# Antibody substitutions against a C-deglycosylation enzyme beta subunit

A glutamate on a helix stood out at this site, ringed by arginine, tyrosine, asparagine and isoleucine side chains from the antibody. It belonged to our target, the beta subunit of a C-deglycosylation enzyme from Actinomycetes. Every structure and outcome here was computed from predicted interfaces, and none was measured.

The target sequence: MLEREIIQNRGVENVVEDGEVTGFRFLVRMPNYRGAYGRLIDGIDVRVGDHHWERTIPLWTLHGAQYSLDELQASHLDVHWDLDEPAVITVPHPGGLAPGVHDFDIEIAIHAPYIPARFQPSLFHASRKVTVVA

The starting antibody Fv: VH: EVQLVESGGGLVQPGGSLRLSCAASGFTSSNYRMHWVRQAPGKGLEWVAYINAQIGIISYADSVKGRFTISADTSKNTAYLQMNSLRAEDTAVYYCARTRNSPALHYWGQGTLVTVSS VL: DIQMTQSPSSLSASVGDRVTITCRASQSIYSNLAWYQQKPGKAPKLLIYSNNLLASGVPSRFSGSRSGTDFTLTISSLQPEDFATYYCQQTYPRSLPFTFGQGTKVEIK

Backbone model:
């Protein structure tokens, strides 16, 4: 069940690949009142404590498949970020997050083709204290 | 130990064909993203092809479009590069490479030499 | 295509020197830049990705930084094993190909 907040406190965990902690992942619900096609997603800017990843860095998992932003924007893919399914955001961070409380600050950028270009992308901000367990 | 091993290189005449293989072993996570990168003797690195077999994305450098075909057998953790209509300028060491949690190439094979010469 | 202009094309330095190599992108690529090291007869090795993230097993004397579209690889204290050619690569999610710079050869006196 999705929390009201954009940043979900559930599902935050470090990512292990080939025996190494390579980063962390967290869950984000669609911030708008309607979904968006992947090709309209311009990315997610992520700040955790003193660390910053610009919007083009995080990977997106939608419907169980992981996309780079480039792959999400491929015109022949018709992947959709729905209101009832969170995106999994994977952030490269060698060593991952330490156990404890972290200040998450994000900005999601989404194009809306019905809005004039000078007002795009639409920016959705969220902040939350998130607990990482051991 | 994680490892990428290329095979299938050799000497071939212009207009000929070769098929390269890239076998992955020792990886504990599934990774559907494979690249081919080549390096002509004494020259820099040139990206050649990419496949994401999970989501069906394939891409090629303009220099090889229509002549090269990348494919993958995810059950065998193996990627392939079918090279047709080879030209002298295709002479290079061909590397396969894999990403992790970024588009950067975290893992590289040791390369296989393709020589296109009469 | 995004062009990556790498400079210098070569340099010579002594053990212990601070070495910098620059790569300029033809357009904004944000932090989507990787650095590789290649020794003669060997495959390239990833040093840094996403501008400033150190790859596994890479010594902390290597670091990456950015000012606008100018990216810098720094070796804080050059070691004999750092003799190699260094390549940058843009990984910006606009379009493939993810183009490489032309390389910088580092020679140790």
């Amino acid at each position: 069940m999705l929390e009201r907040e954009i940043i979900q406190n559930r599902g935050v965990e470090n990512v292990v690949e080939d025996g190494e902690v390579t980063g962390f992942r967290f869950l984000v619900r669609m911030p708008n009142y309607r979904g968006a096609y992947g090709r309209l997603i311009d990315g997610i800017d992520v700040r955790v404590g003193d660390h910053h990843w610009e919007r083009t860095i995080p990977l997106w998992t939608l419907h169980g498949a992981q996309y780079s932003l480039d792959e999400l924007q491929a015109s022949h893919l018709d992947v959709h970020w729905d209101l009832d399914e969170p995106a999994v955001i994977t952030v490269p961070h060698p060593g991952g997050l330490a156990p404890g409380v972290h200040d998450f600050d994000i900005e999601i950028a989404i194009h809306a083709p019905y809005i004039p270009a000078r007002f795009q992308p639409s920016l959705f901000h969220a902040s939350r204290k998130v607990t990482v367990v051991a | 130990e994680v490892q990428l091993v290329e095979s299938g290189g050799g000497l071939v005449q212009p207009g000929g064909s070769l098929r390269l293989s890239c076998a992955a072993s020792g990886f504990t996570s599934s990774n559907y993203r494979m690249h081919w990168v080549r390096q002509a003797p004494g020259k820099g690195l040139e990206w050649v092809a990419y496949i994401n077999a999970q989501i069906g994305i394939i891409s090629y450098a303009d220099s090889v479009k229509g002549r090269f075909t990348i494919s993958a057998d995810t059950s065998k953790n193996t990627a392939y590069l079918q090279m047709n209509s080879l030209r002298a300028e295709d002479t290079a060491v061909y590397y396969c490479a894999r990403t992790r949690n970024s588009p950067a190439l975290h893992y590289w094979g040791q390369g296989t030499l393709v020589t296109v010469s009469s | 295509d995004i062009q990556m202009t790498q400079s210098p094309s070569s340099l010579s330095a002594s053990v212990g020197d601070r070495v910098t190599i620059t790569c300029r992108a033809s357009q904004s690529i944000y932090s989507n830049l990787a650095w590789y090291q290649q020794k003669p007869g060997k495959a390239p090795k990833l040093l840094i990705y996403s501008n400033n993230l150190l790859a596994s097993g890479v010594p902390s004397r290597f670091s990456g930084s950015r000012s606008g579209t100018d990216f810098t690889l720094t070796i804080s204290s050059l070691q004999p094993e750092d003799f190699a050619t260094y390549y940058c690569q843009q990984t910006y999610p606009r379009s493939l190909p993810f183009t490489f710079g032309q390389g910088t050869k580092v020679e140790i006196k």

Numbering ran sequentially along each chain, without an antibody scheme. That glutamate was target Glu71, which formed a salt bridge with heavy-chain Arg33. Elsewhere the target offered more acids, including Asp18, Glu20, Glu54 and Asp70, among uncharged residues such as Thr56, Tyr67 and Pro92. Each trial was made on, and compared with, the best design so far, which we'll call the template.

Trial 1. Light-chain R94K, in CDR-L3, left predicted affinity about the same. The arginine had only grazed target Asp70, while the lysine lay against target Gln73. Both carried a long, flexible, positively charged side chain, which probably made them interchangeable here. The starting design remained the template.

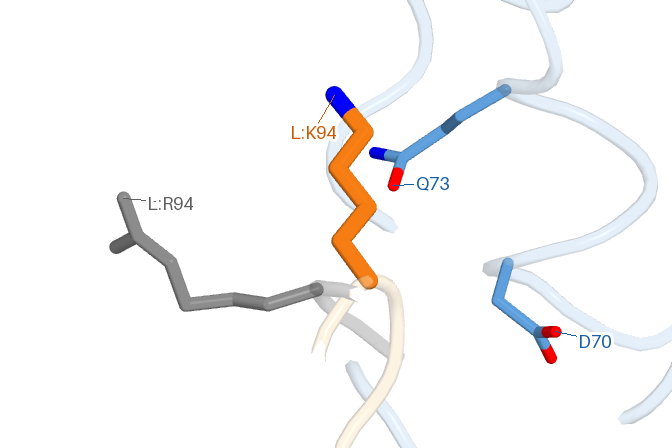
Light-chain R94K, with the old side chain in gray, the new one in orange, and target Asp70 and Gln73 in blue. Throughout, dashed lines are the polar contacts of just the one model drawn; the text follows the consensus of the predictions, so the two can differ.

Trial 2. With light-chain S31R, in CDR-L1, the antibody was predicted to bind far more weakly. Serine had hydrogen-bonded to target Glu54 through both backbone and side chain. Arginine kept the backbone bond, rested against the glutamate and formed a salt bridge with it, so the contacts did not explain the loss. Perhaps a position suited to a small hydroxyl could not comfortably hold so much bulk. Serine stayed.

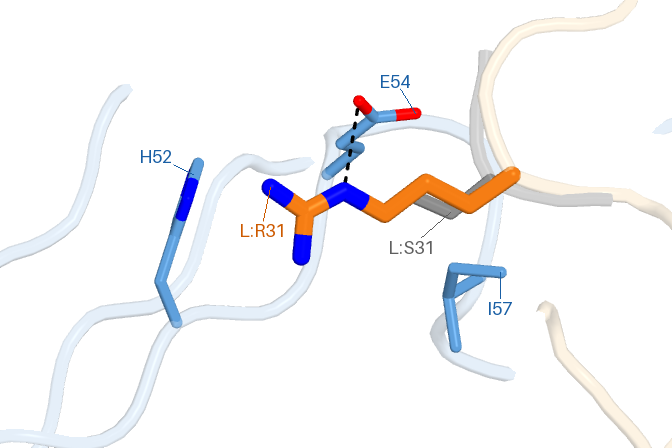
Light-chain S31R with target His52, Glu54 and Ile57.

Trial 3. Light-chain P93S, in CDR-L3, ranked better. Proline had sat against target Thr56, Leu69 and Asp70, whereas serine only brushed Asp70. Meanwhile light-chain Tyr30 and Tyr92 settled onto target Thr56, and heavy-chain Asn52 lost its packing against target Glu71. How could less contact at the substituted position help? Removing the rigid proline ring may have let the neighboring residues fit the surface better. This design became the template.

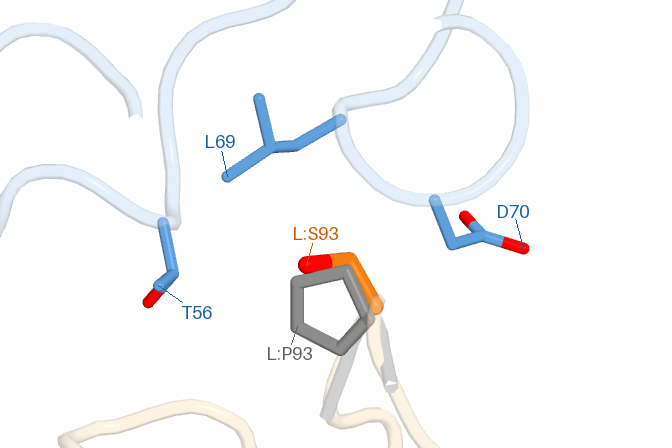
Light-chain P93S with target Thr56, Leu69 and Asp70.

Trial 4. Next door, light-chain Y92G was predicted to be harmless. The tyrosine's contact with target Thr56 disappeared, and glycine scarcely reached target Asp70. However, the backbones of light-chain Ser93 and Ser95 gained hydrogen bonds to that aspartate, and heavy-chain Asn52 again leaned on target Glu71. These gains may have offset the missing ring. With no net advantage, the template kept its tyrosine.

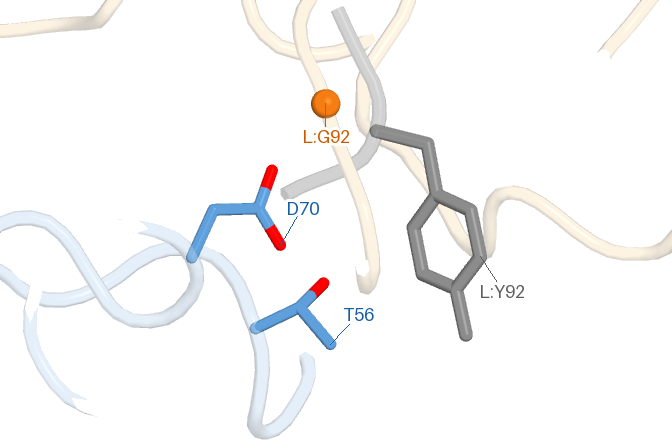
Light-chain Y92G with target Thr56 and Asp70.

Trial 5. Predicted affinity held steady with light-chain S56Y, in CDR-L2. Serine's hydrogen bond to target Glu20 gave way to tyrosine packing against the same residue. Light-chain Arg94 also gained a salt bridge to target Asp70 and contact with Glu71. It looked like an even exchange, and it was not carried forward.

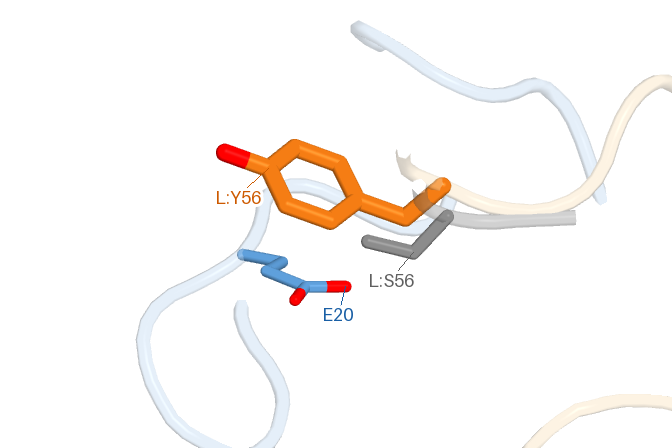
Light-chain S56Y with target Glu20.

Trial 6. Heavy-chain G56Y, in CDR-H2, ranked level with the template. Glycine had made only glancing contact with target His76, and the much larger tyrosine did no more. The ring apparently found no useful surface to cover, and glycine was retained.

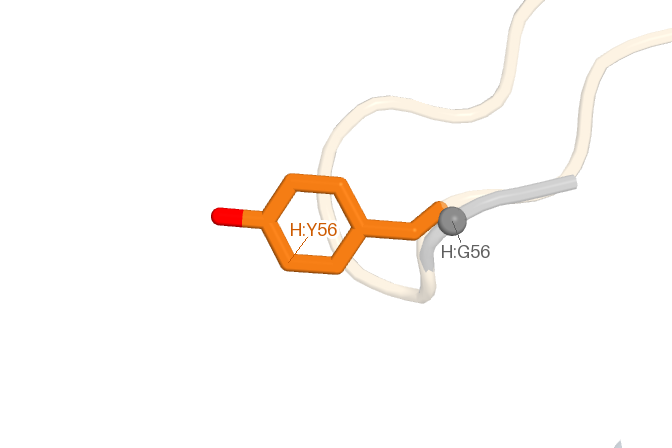
Heavy-chain G56Y, with no target residue close enough to be drawn.

Trial 7. In CDR-H3, heavy-chain R100V was expected neither to enhance nor to reduce affinity. Arginine had lain along target Glu17 and Thr22 and formed a salt bridge with Glu20. Valine preserved the packing without the bridge. At target Asp18, heavy-chain Phe27 gained contact while heavy-chain Tyr107 lost its hydrogen bond. The charge seemed dispensable, perhaps because pairing charges also means stripping away their water. The template did not change.

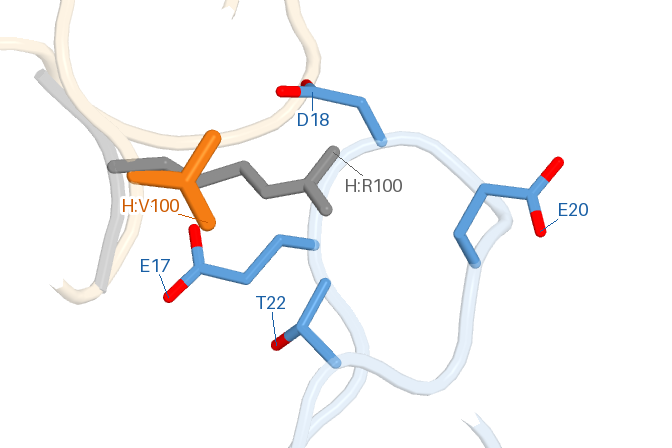
Heavy-chain R100V with target Glu17, Asp18, Glu20 and Thr22.

Trial 8. At the same position, heavy-chain R100L was predicted to bind about as tightly as the template. Leucine, like valine, kept the contacts with target Glu17 and Thr22 and gave up the bridge to Glu20. Together these variants suggested that a hydrocarbon side chain could do arginine's job here, though no better, so arginine remained.

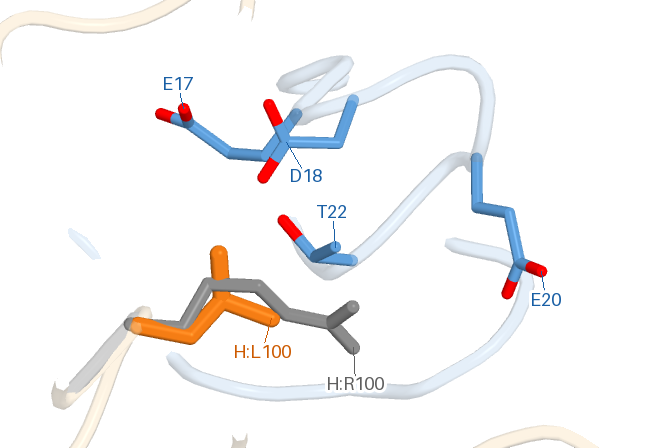
Heavy-chain R100L with target Glu17, Asp18, Glu20 and Thr22.

Trial 9. Heavy-chain G26N, in CDR-H1, made little difference to the ranking. Glycine had no lasting contact with the target, and asparagine merely skimmed target Asp18. Heavy-chain Arg100 gained a hydrogen bond to the backbone of target Glu17, and light-chain Arg94 met target Glu71. The position seemed too peripheral for an amide to help, and the substitution was set aside.

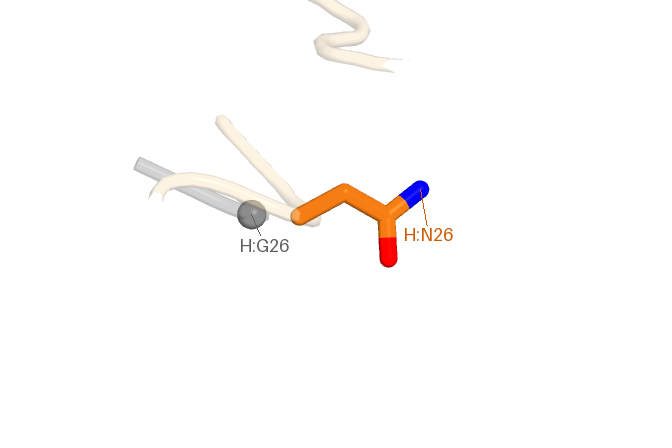
Heavy-chain G26N, with no target residue near enough to appear.

Trial 10. Back in CDR-H3, heavy-chain N101V was predicted to be neutral. Asparagine had hydrogen-bonded to the backbone of target Thr22 and touched Pro92. Valine nestled against both, and its own backbone bonded to target Glu17. Heavy-chain Gln54 and Arg100 also gained bonds to the target backbone, at Gly64 and Glu17 respectively. The new contacts plausibly made up for the lost amide, but the template kept asparagine.

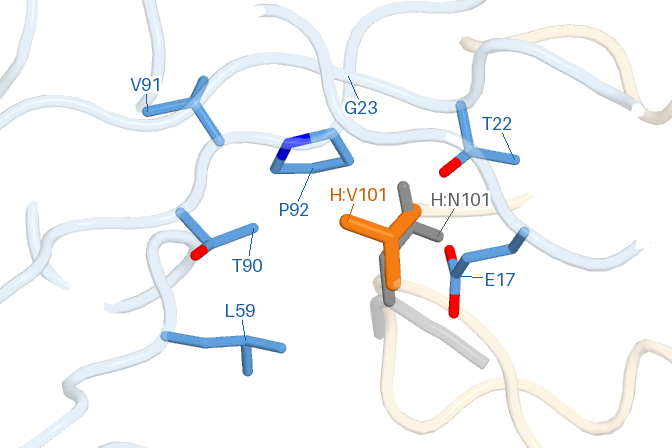
Heavy-chain N101V with target residues including Glu17, Thr22 and Pro92.

Trial 11. After heavy-chain F27Y, in CDR-H1, predicted affinity hardly moved. Either ring made only marginal contact with target Asp18, and the added hydroxyl found no partner on the target. Heavy-chain Arg100 traded packing against target Glu17 for a hydrogen bond to its backbone. Phenylalanine stayed in place.

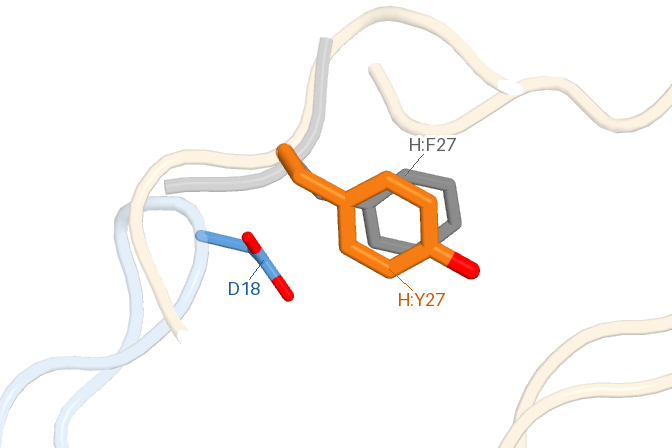
Heavy-chain F27Y with target Asp18.

Trial 12. With heavy-chain P103L, in CDR-H3, predicted affinity rose. Proline had made no consistent contact, but leucine reached target Ser68. New hydrogen bonds also ran from heavy-chain Arg100 to the backbone of target Glu17, from heavy-chain Asn101 to target Thr22, and from light-chain Ser93 to target Asp70. The longer side chain may have filled a gap, or a freer backbone may have seated the loop better; this trial could not separate the two. The design, now carrying both P93S and P103L, became the template.

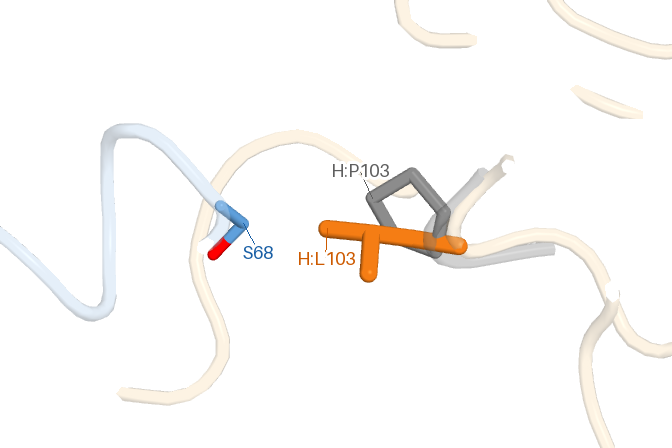
Heavy-chain P103L with target Ser68.

Trial 13. Heavy-chain G26P, in CDR-H1, ranked about the same as the new template. Glycine's faint contact with target Asp18 vanished with proline, as did the hydrogen bonds between heavy-chain Thr28 and that aspartate. Since their loss cost nothing evident, those bonds probably contributed little overall. The proline was not adopted.

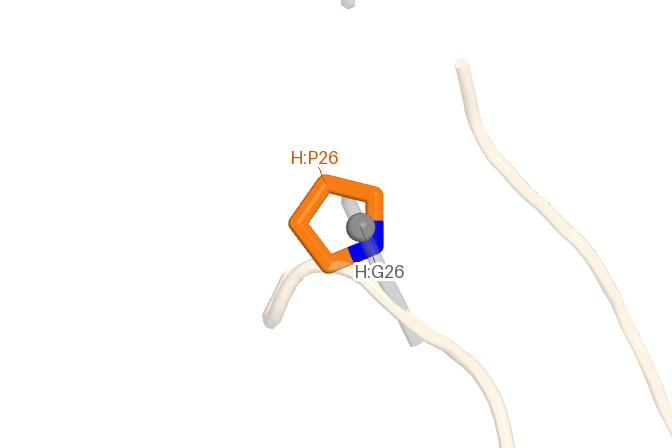
Heavy-chain G26P, with no target residue within drawing distance.

Trial 14. Heavy-chain I55Y, in CDR-H2, was expected to reduce affinity. Isoleucine had fitted against target Tyr67 and Glu71. Tyrosine left Glu71, spread over target Ala65, Gln66 and Tyr67, and hydrogen-bonded to the Gln66 backbone, while its own backbone bonded to target His76. But heavy-chain Gln54 lost its contacts with target Ala65 and Gln66, and light-chain Ser93 lost its bond to target Asp70. The ring apparently took over its neighbor's place while giving up part of its own. Isoleucine was retained.

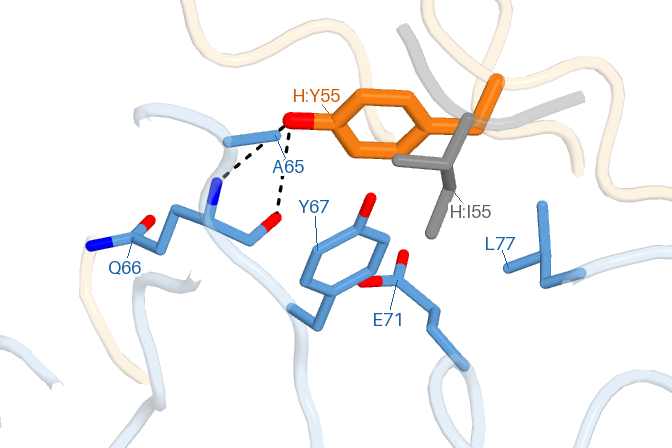
Heavy-chain I55Y with target Ala65, Gln66, Tyr67, Glu71 and Leu77.

Trial 15. Heavy-chain S29Y, in CDR-H1, was predicted to be harmless. Serine had just skirted target Asp18, whereas tyrosine lay against target Glu17, which also gained a hydrogen bond from heavy-chain Asn101. Covering a flexible, charged side chain may have offered the ring little reward. The template stood as it was.

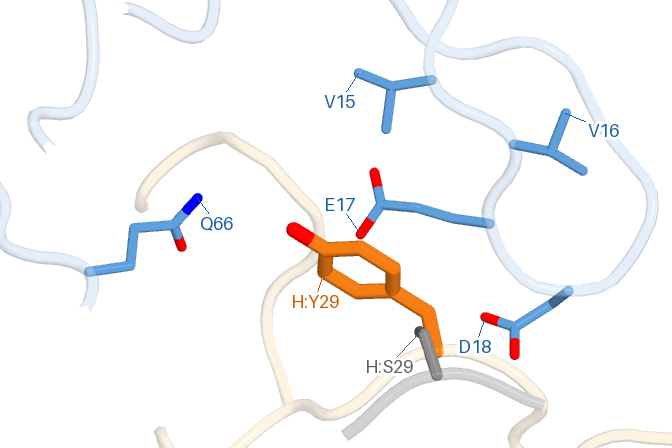
Heavy-chain S29Y with target residues including Glu17, Asp18 and Gln66.

Trial 16. Light-chain Y30A, in CDR-L1, ranked worse. Tyrosine had covered target Glu54 and Thr56, while alanine hardly reached Glu54, and light-chain Ser93 lost its hydrogen bond to target Asp70. The broad ring likely supplied packing that a methyl group could not, and it may also have steadied CDR-L3. Tyrosine was kept.

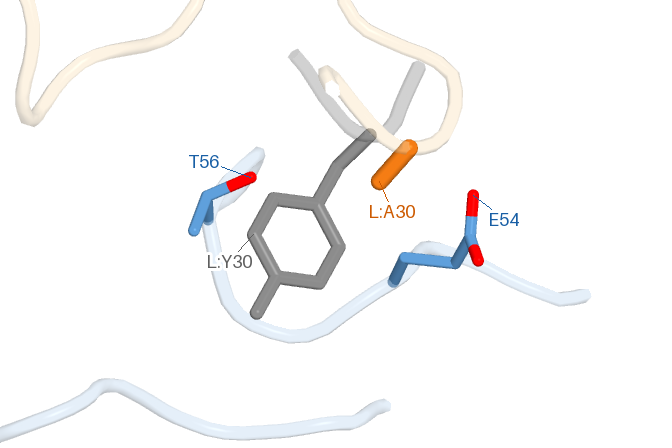
Light-chain Y30A with target Glu54 and Thr56.

The best design overall was therefore the one from trial 12, combining light-chain P93S with heavy-chain P103L. It ranked far better than the start, and its interface was predicted with confidence.

The final sequences: VH: EVQLVESGGGLVQPGGSLRLSCAASGFTSSNYRMHWVRQAPGKGLEWVAYINAQIGIISYADSVKGRFTISADTSKNTAYLQMNSLRAEDTAVYYCARTRNSLALHYWGQGTLVTVSS VL: DIQMTQSPSSLSASVGDRVTITCRASQSIYSNLAWYQQKPGKAPKLLIYSNNLLASGVPSRFSGSRSGTDFTLTISSLQPEDFATYYCQQTYSRSLPFTFGQGTKVEIK

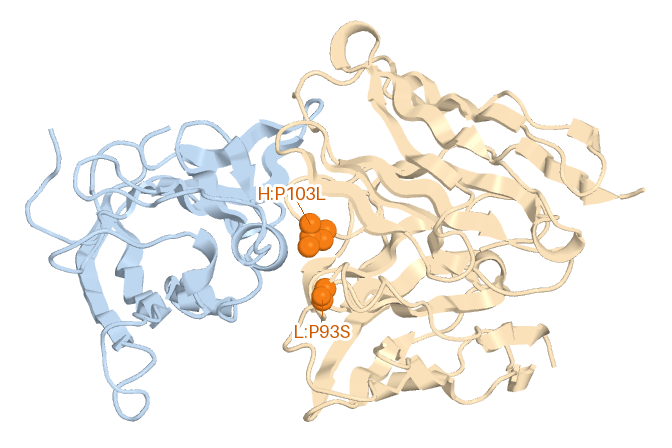
The whole final complex, with the target in pale blue, the antibody in pale orange, and the side chains that differ from the start as orange spheres.

So what did this target want from a binder? The modelled interface held target Glu71 with heavy-chain Arg33, the hydrogen-bonding Tyr50 and Asn52, and the aliphatic Ile55 and Ile57. Of these, only position 55 was tested, and the predictions favored its compact, branched isoleucine over tyrosine. Around target Glu54 and Thr56, they favored an aromatic ring at light-chain position 30 and a small hydrogen-bonding residue at 31. The predicted gains came from replacing prolines in the third loops: a small, polar serine at light-chain 93 beside target Asp70, and a hydrophobic leucine at heavy-chain 103 against target Ser68.

Heavy-chain positions 100 and 101 tolerated aliphatic side chains that preserved packing, and the substitutions tried in CDR-H1 mattered little. The predictions argued against tyrosine at heavy-chain 55, against trimming light-chain Tyr30, and most strongly against arginine at light-chain 31. Even on this acidic surface, they favored a good local fit over an extra positive charge.